The target is a primosome component from Magnetobacterium, and the sequence used here may be just one domain of it.

Target sequence: MDDLERLAWEMPPVYHRVFYWLRQNMTREEKLVPVNRGVGVWLTSCMLLTSYDTIARGVSYYERGIEHVPSKKTIGSVLSWLQRNGVINYVSNSSGTTITVHVSDTVET

The starting design is an 84-residue minibinder with two helices: SLAARKARLRRRIRRLKQAIKNTNNAIDNVIPQIFQAEEELEEAGGSAAIKREIRRLDRILANLERRKDRLERQLDRAEEELAA

The predicted pose of the binder on its target:
Amino acid sequence: MDDLERLAWEMPPVYHRVFYWLRQNMTREEKLVPVNRGVGVWLTSCMLLTSYDTIARGVSYYERGIEHVPSKKTIGSVLSWLQRNGVINYVSNSSGTTITVHVSDTVET
Amino acid sequence: SLAARKARLRRRIRRLKQAIKNTNNAIDNVIPQIFQAEEELEEAGGSAAIKREIRRLDRILANLERRKDRLERQLDRAEEELAA
């Protein structure tokens, strides 16, 4: 997350807002899962079923009384960027958008 | 009658809500295709065929957005009529 937070600082603010929104809205179920020899990772079952429209409205903001809602294409760019960087996986189809958020906090146990 | 009119409005509202949901799902399905095609265009160094595909997908998206806007306006009007 530290590397992502650093990189997101250099991207448009909407990138950070979407990432925060996803973490706020994902399921919260934690499980320790071994991922490397001698390294365990605390994973949450961090999934949500949503839509680009819902995400866009969730990260909107007001400026001088005017609501600024990111376009759905902007949301798509952010999700693609997060996926390329290993932060999420997502699938969009006619039933909606399912997102899994990867928590990379590593716990040596 | 008033009861019959309200029953028709409730059925219309249900149909509009379902149509909006279907339109949202179609939008979510199209947007990843646009980004996949844009990535392919960059890798191919500017293929004319891929550019045509992107324009086609952008047109579909624009049509879906206009359809969504129309459906939302129709839903708002139907809900106002039901409340009256």

The target's site combines helical residues (including Tyr52, Asp53, Arg57, Lys72, Lys73, Gly76 and Ser77), strand residues (including Ser92 and Thr97) and a loop from Asn93 to Gly96. All structures and effects below are computed, not measured, and real binding may differ.

Each step mutates the incumbent, the best design so far, and is compared with it. Mutations are always in the binder.

## Step 1: positions 34 and 38

Problem: Ile34 and Glu38, on the binder's first helix, both graze target Lys73. What do p.Ile34Ala and p.Glu38Ile do together?

Solution: The variant is expected to be a weaker binder and is dropped. It cannot be placed reliably on the target. Losing bulk or an acid near the lysine might matter, but the two effects cannot be separated.

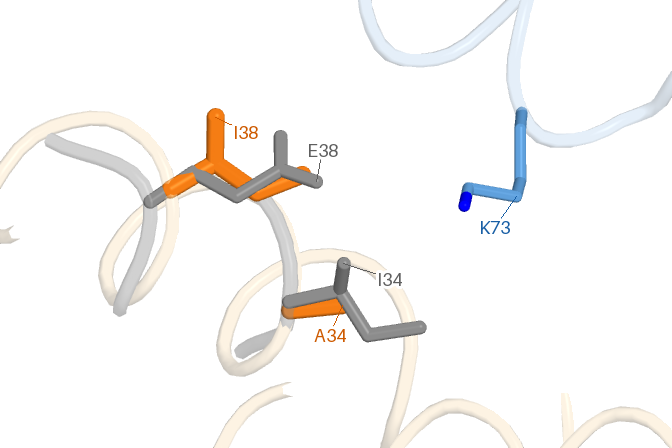
p.Ile34Ala and p.Glu38Ile overlaid on the earlier pose near target Lys73, with old side chains gray, new ones orange and target residues blue. Only one of the repeated predictions is pictured each time, with dashes for its possible hydrogen bonds; some don't hold up in repeat predictions, and the text doesn't count them.

## Step 2: positions 24 and 29

Problem: On the first helix, Asn24 brushes target Asp53, and Asn29 brushes target Ser92 and Asn93. How do p.Asn24His and p.Asn29His fare?

Solution: The pair is predicted to diminish binding, so the start remains the incumbent. No dependable pose emerges. Either rigid ring may fit poorly where a small amide sat.

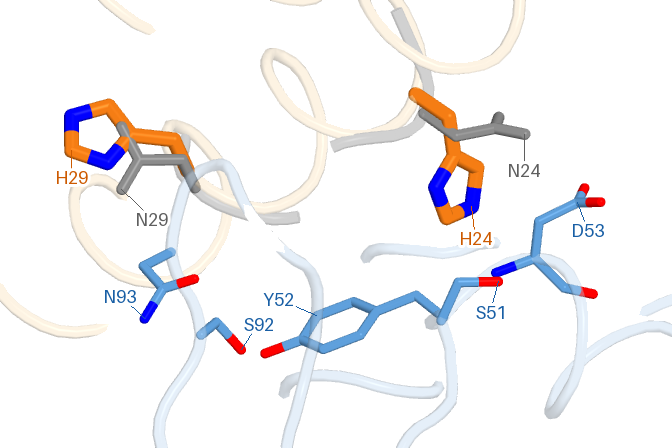
p.Asn24His and p.Asn29His overlaid on the earlier pose near target Asp53, Ser92 and Asn93.

## Step 3: positions 24 and 68

Problem: Asn24 lightly touches target Asp53. Lys68, on the second helix, forms a salt bridge with that aspartate, though close to the target's positive Arg57 and Lys72. What follows from p.Asn24Tyr with p.Lys68His?

Solution: This design underperforms in silico and is set aside, its position on the target uncertain. Histidine, shorter and mostly neutral, would probably lose the bridge, but the tyrosine could also be responsible.

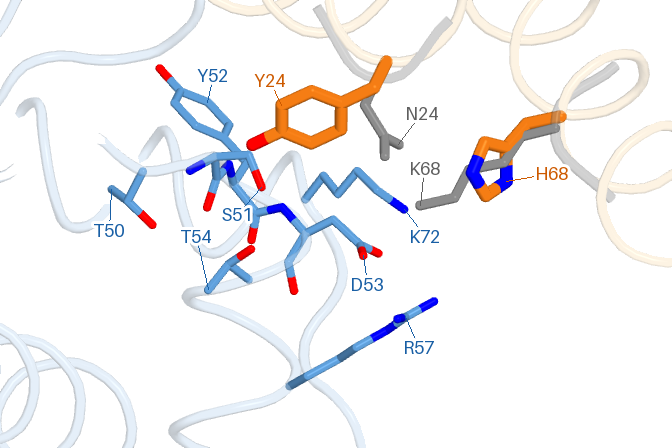
p.Asn24Tyr and p.Lys68His overlaid on the earlier pose near target Asp53, Arg57 and Lys72.

## Step 4: positions 35 and 60

Problem: Phe35, on the first helix, rests against target Gly76 and Ser77. Ile60, on the second, has no lasting target contact. What is the effect of p.Phe35Met with p.Ile60Val?

Solution: The result is expected to be a much stronger binder and becomes the incumbent. Met35 covers the same two residues, and Val60 makes no steady contact. Flexible methionine may follow this helical surface better than a flat ring, although the valine could contribute from within the binder.

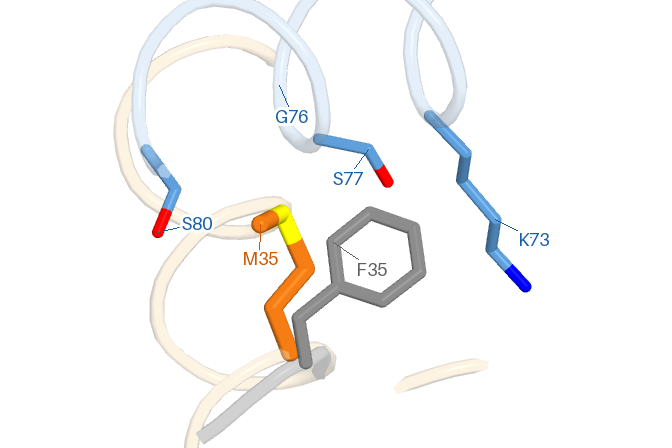
p.Phe35Met near target Gly76 and Ser77, with the old binder overlaid on the new pose.

## Step 5: position 24

Problem: Asn24 still just reaches target Asp53. What does p.Asn24Tyr do alone?

Solution: It is predicted to weaken binding greatly and is discarded. The model finds no trustworthy arrangement, suggesting that a large ring is hard to accommodate here.

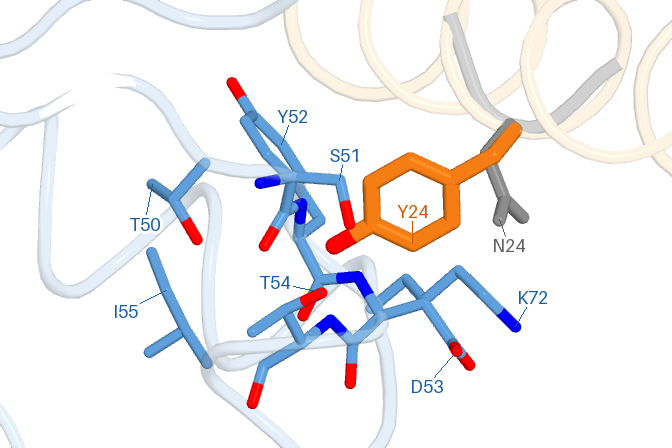
p.Asn24Tyr overlaid on the earlier pose near target Ser51, Tyr52 and Asp53.

## Step 6: positions 29 and 44

Problem: Asn29 skims target Ser92, while Ala44, further along the first helix, makes no steady target contact. How do p.Asn29Met and p.Ala44Ser compare?

Solution: Together they are predicted to boost binding substantially, and both are carried forward. Met29 lies against target Ser92 and Asn93, while Ser44 gains no contact. A longer nonpolar chain covering the end of the strand is the likelier explanation, though its effect is not isolated.

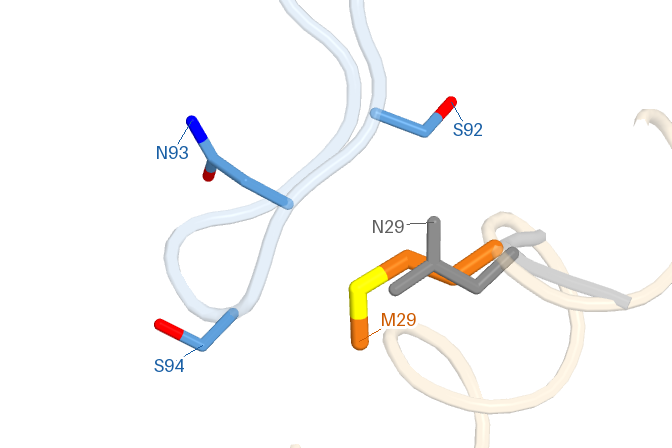
p.Asn29Met beside target Ser92, Asn93 and Ser94.

## Step 7: position 29

Problem: Met29 now sits against target Ser92 and Asn93. What happens with p.Met29Asp?

Solution: A much weaker binder is expected, so methionine stays. The variant has no reliable pose. Aspartate probably covers less surface, and its charge is costly to shield from water.

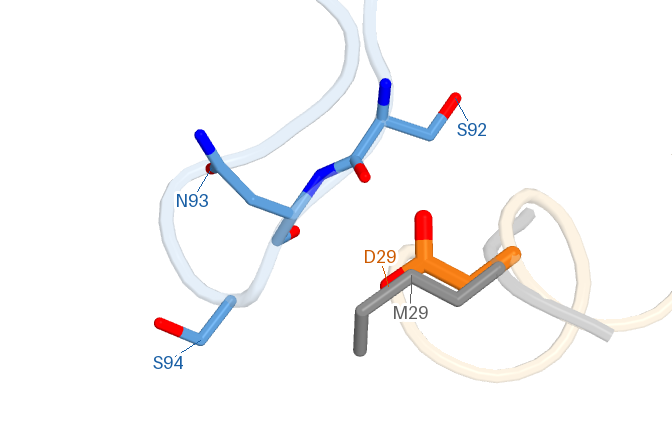
p.Met29Asp overlaid on the earlier pose near target Ser92, Asn93 and Ser94.

## Step 8: position 68

Problem: Lys68 pairs with target Asp53 but lies near the like charges of target Arg57 and Lys72. What does the charge reversal p.Lys68Asp do?

Solution: The reversal is predicted to weaken binding and is not kept. Asp68 loses the bridge and only grazes target Lys72. The lysine's attraction to Asp53 seems to outweigh its nearby repulsions.

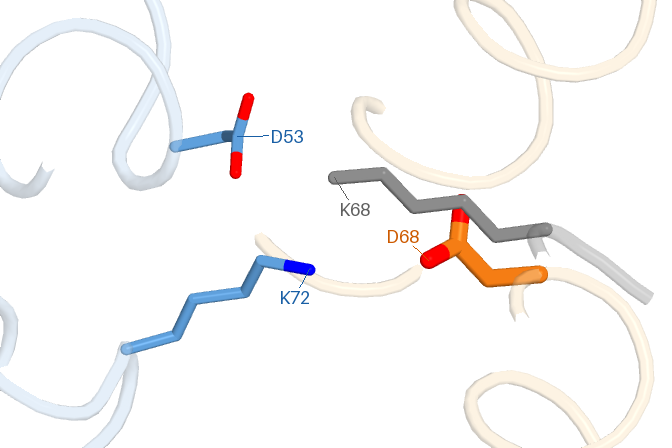
p.Lys68Asp with target Asp53 and Lys72.

## Step 9: positions 65 and 68

Problem: On the second helix, Glu65 bridges to target Lys72 and Lys68 to target Asp53. How does p.Glu65Gln with p.Lys68Glu fare?

Solution: The incumbent stays, as this variant underperforms in silico. Gln65 has no steady contact. Glu68 takes over the bridge to Lys72 but sits near the negative Asp53, so two attractions become one, which may explain the result. Other contacts shift too, and binder Asp28 loses its hydrogen bond to target Thr97.

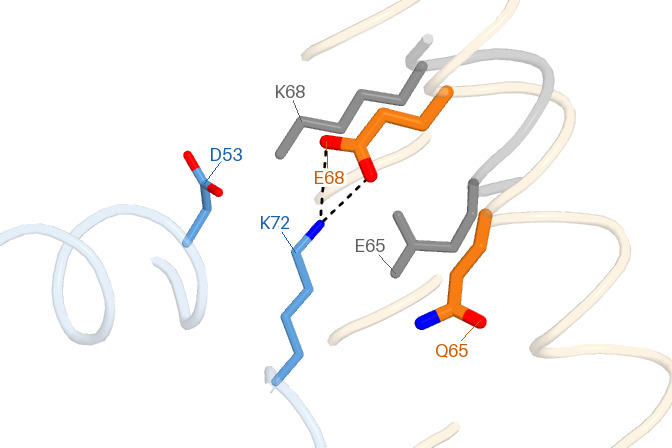
p.Glu65Gln and p.Lys68Glu with target Asp53 and Lys72.

## Step 10: positions 27 and 29

Problem: Ile27, on the first helix, lightly touches target Lys72, and Met29 lies on target Ser92 and Asn93. What comes of p.Ile27Ala with p.Met29Lys?

Solution: Binding is predicted to diminish sharply, and neither is kept. Both new residues retain the old partners, and the small gains and losses elsewhere offer no clear explanation. A charge at position 29 may again be unfavorable, or the smaller alanine may share the blame.

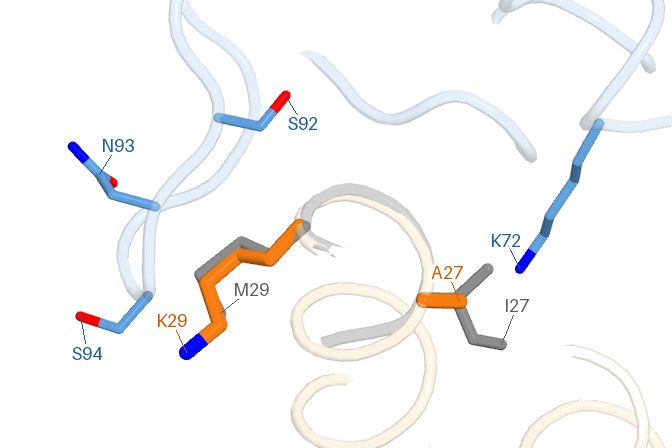
p.Ile27Ala and p.Met29Lys with target Lys72, Ser92 and Asn93.

## Step 11: positions 61 and 72

Problem: On the second helix, Leu61 brushes target Lys73 and Glu72 brushes target Arg57. What do p.Leu61Ala and p.Glu72Leu bring?

Solution: This variant is expected to be a far weaker binder and is dropped. Its placement is uncertain. Such light contacts hardly explain so large a loss, though the mutations could disturb helix packing or remove a useful charge.

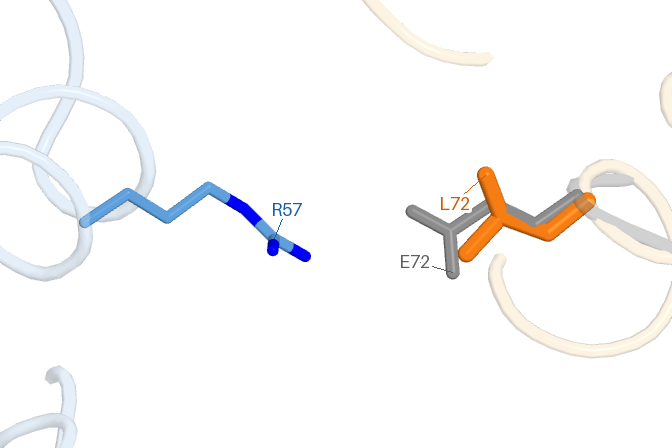
p.Glu72Leu overlaid on the earlier pose near target Arg57.

## Step 12: positions 25 and 58

Problem: Asn25, on the first helix, rests on target Ser94 and hydrogen bonds to its backbone. Asp58, on the second, bridges to target Lys73. How do p.Asn25Thr and p.Asp58Glu fare?

Solution: They are predicted to weaken binding, leaving the incumbent unchanged. Thr25 touches target Ser94 and Gly96 without the hydrogen bond, and Glu58 only skims Lys73. Binder Glu38 picks up a bridge to that lysine, apparently too little compensation, while binder Glu72 nears the like charge of target Asp53.

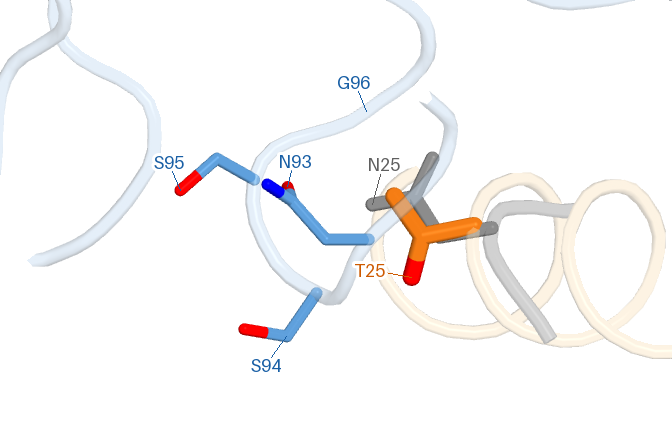
p.Asn25Thr beside the target loop from Asn93 to Gly96.

## Step 13: position 32

Problem: Pro32, within the first helix, makes slight contact with target Tyr52. What does p.Pro32Asn do?

Solution: It outperforms the incumbent in silico and replaces it. Asn32 hydrogen bonds to target Tyr52 and Ser92, and binder Asn25 now also lies against target Gly96. The amide plausibly suits the two hydroxyl-bearing residues, and removing proline may also relax the helix.

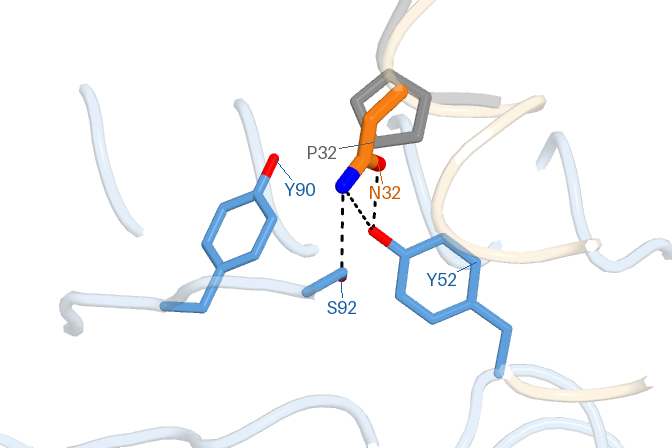
p.Pro32Asn with target Tyr52, Tyr90 and Ser92.

## Step 14: position 32

Problem: Asn32 hydrogen bonds to target Tyr52 and Ser92. What is the effect of p.Asn32Asp?

Solution: The mutation is predicted to diminish binding severely, so asparagine stays. No convincing pose is found. Aspartate is about the same size, which points to its charge or its missing hydrogen bond donor as the cause.

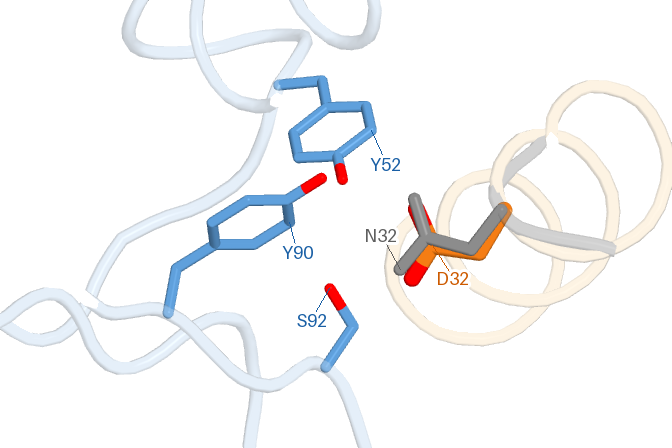
p.Asn32Asp overlaid on the earlier pose near target Tyr52, Tyr90 and Ser92.

## Step 15: positions 24 and 25

Problem: Asn24 grazes target Ser51 and Asp53. Asn25 lies on target Ser94 and Gly96, hydrogen bonding to the Ser94 backbone. What follows from p.Asn24Lys with p.Asn25Gln?

Solution: The pair underperforms by a wide margin in silico and is discarded. Yet Lys24 gains a salt bridge to Asp53, and Gln25 spreads across the loop, moving its hydrogen bond to the backbone of target Ser95. These contacts do not explain the loss, though longer chains may fit awkwardly here.

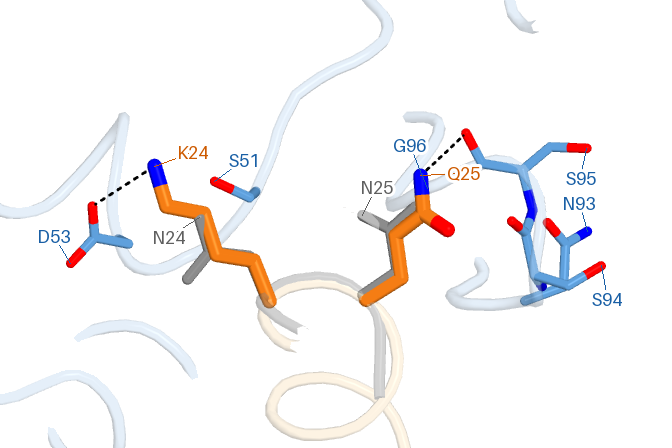
p.Asn24Lys and p.Asn25Gln with target Asp53, Ser94, Ser95 and Gly96.

## Step 16: positions 28 and 65

Problem: Asp28, on the first helix, nestles against target Ser51 and Tyr52, hydrogen bonding to the Tyr52 backbone and to Thr97. Glu65 bridges to target Lys72. How do p.Asp28Glu and p.Glu65Arg fare?

Solution: A far weaker binder is expected, and both are rejected. The complex cannot be modelled with confidence. Glutamate may overshoot the aspartate's partners, while arginine would put a positive charge near Lys72.

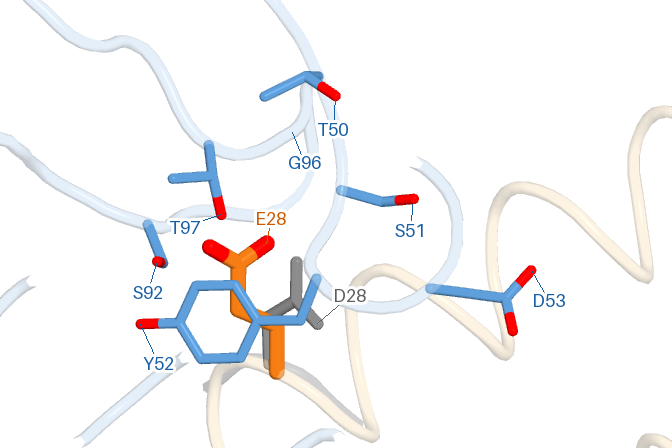
p.Asp28Glu overlaid on the earlier pose near target Ser51, Tyr52 and Thr97.

## Step 17: positions 27 and 28

Problem: Ile27 leans on target Lys72, and Asp28 hydrogen bonds to target Tyr52 and Thr97. What do p.Ile27Val and p.Asp28Glu do together?

Solution: They are predicted to weaken binding greatly and are not kept. Again the pose is unresolved. Both variants with Glu28 fare badly, suggesting that length matters there, although neither tests it alone.

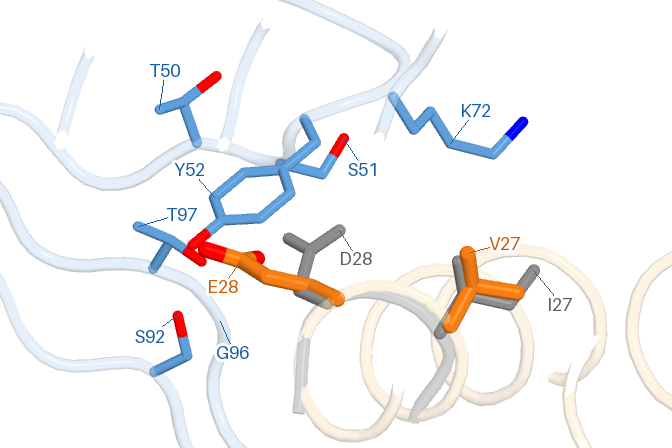
p.Ile27Val and p.Asp28Glu overlaid on the earlier pose near target Tyr52, Lys72 and Thr97.

## What the target wants

The best design is that of step 13, carrying p.Asn29Met, p.Pro32Asn, p.Phe35Met, p.Ala44Ser and p.Ile60Val. Its interface is modelled with confidence, and it is expected to be a much stronger binder than the start.

Final sequence: SLAARKARLRRRIRRLKQAIKNTNNAIDMVINQIMQAEEELEESGGSAAIKREIRRLDRVLANLERRKDRLERQLDRAEEELAA

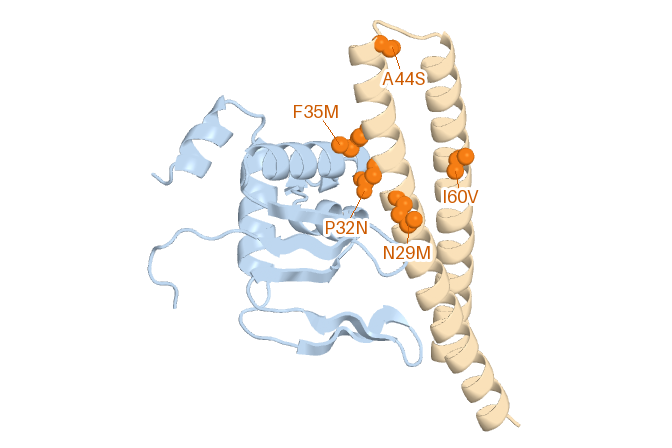
The final complex, with the target pale blue, the binder pale orange and side chains that differ from the start as orange spheres.

On the binder's first helix, the predictions favor short polar side chains: Asn25 for the target's Ser94 backbone, Asp28 for target Tyr52 and Thr97, and neutral Asn32 for target Tyr52 and Ser92. Binder Gln18 also hydrogen bonds to the backbone of target Val35, though it is never varied.

Around these, they favor nonpolar cover: Met29 on target Ser92 and Asn93, Met35 on target Gly76 and Ser77, Ile27 on target Lys72, and the untested Ile31 on target Tyr52, Lys72 and Lys73. The second helix supplies complementary charges, with Asp58 for target Lys73, Glu65 for target Lys72 and Lys68 for target Asp53.

Single mutations argue, in the predictions, against tyrosine at binder position 24 and aspartate at 29, 32 or 68. Paired mutations caution less firmly against lysine at 29, lengthening 24, 25, 28 or 58, shrinking 27, 34 or 61, and removing the acid at 38, 65 or 72.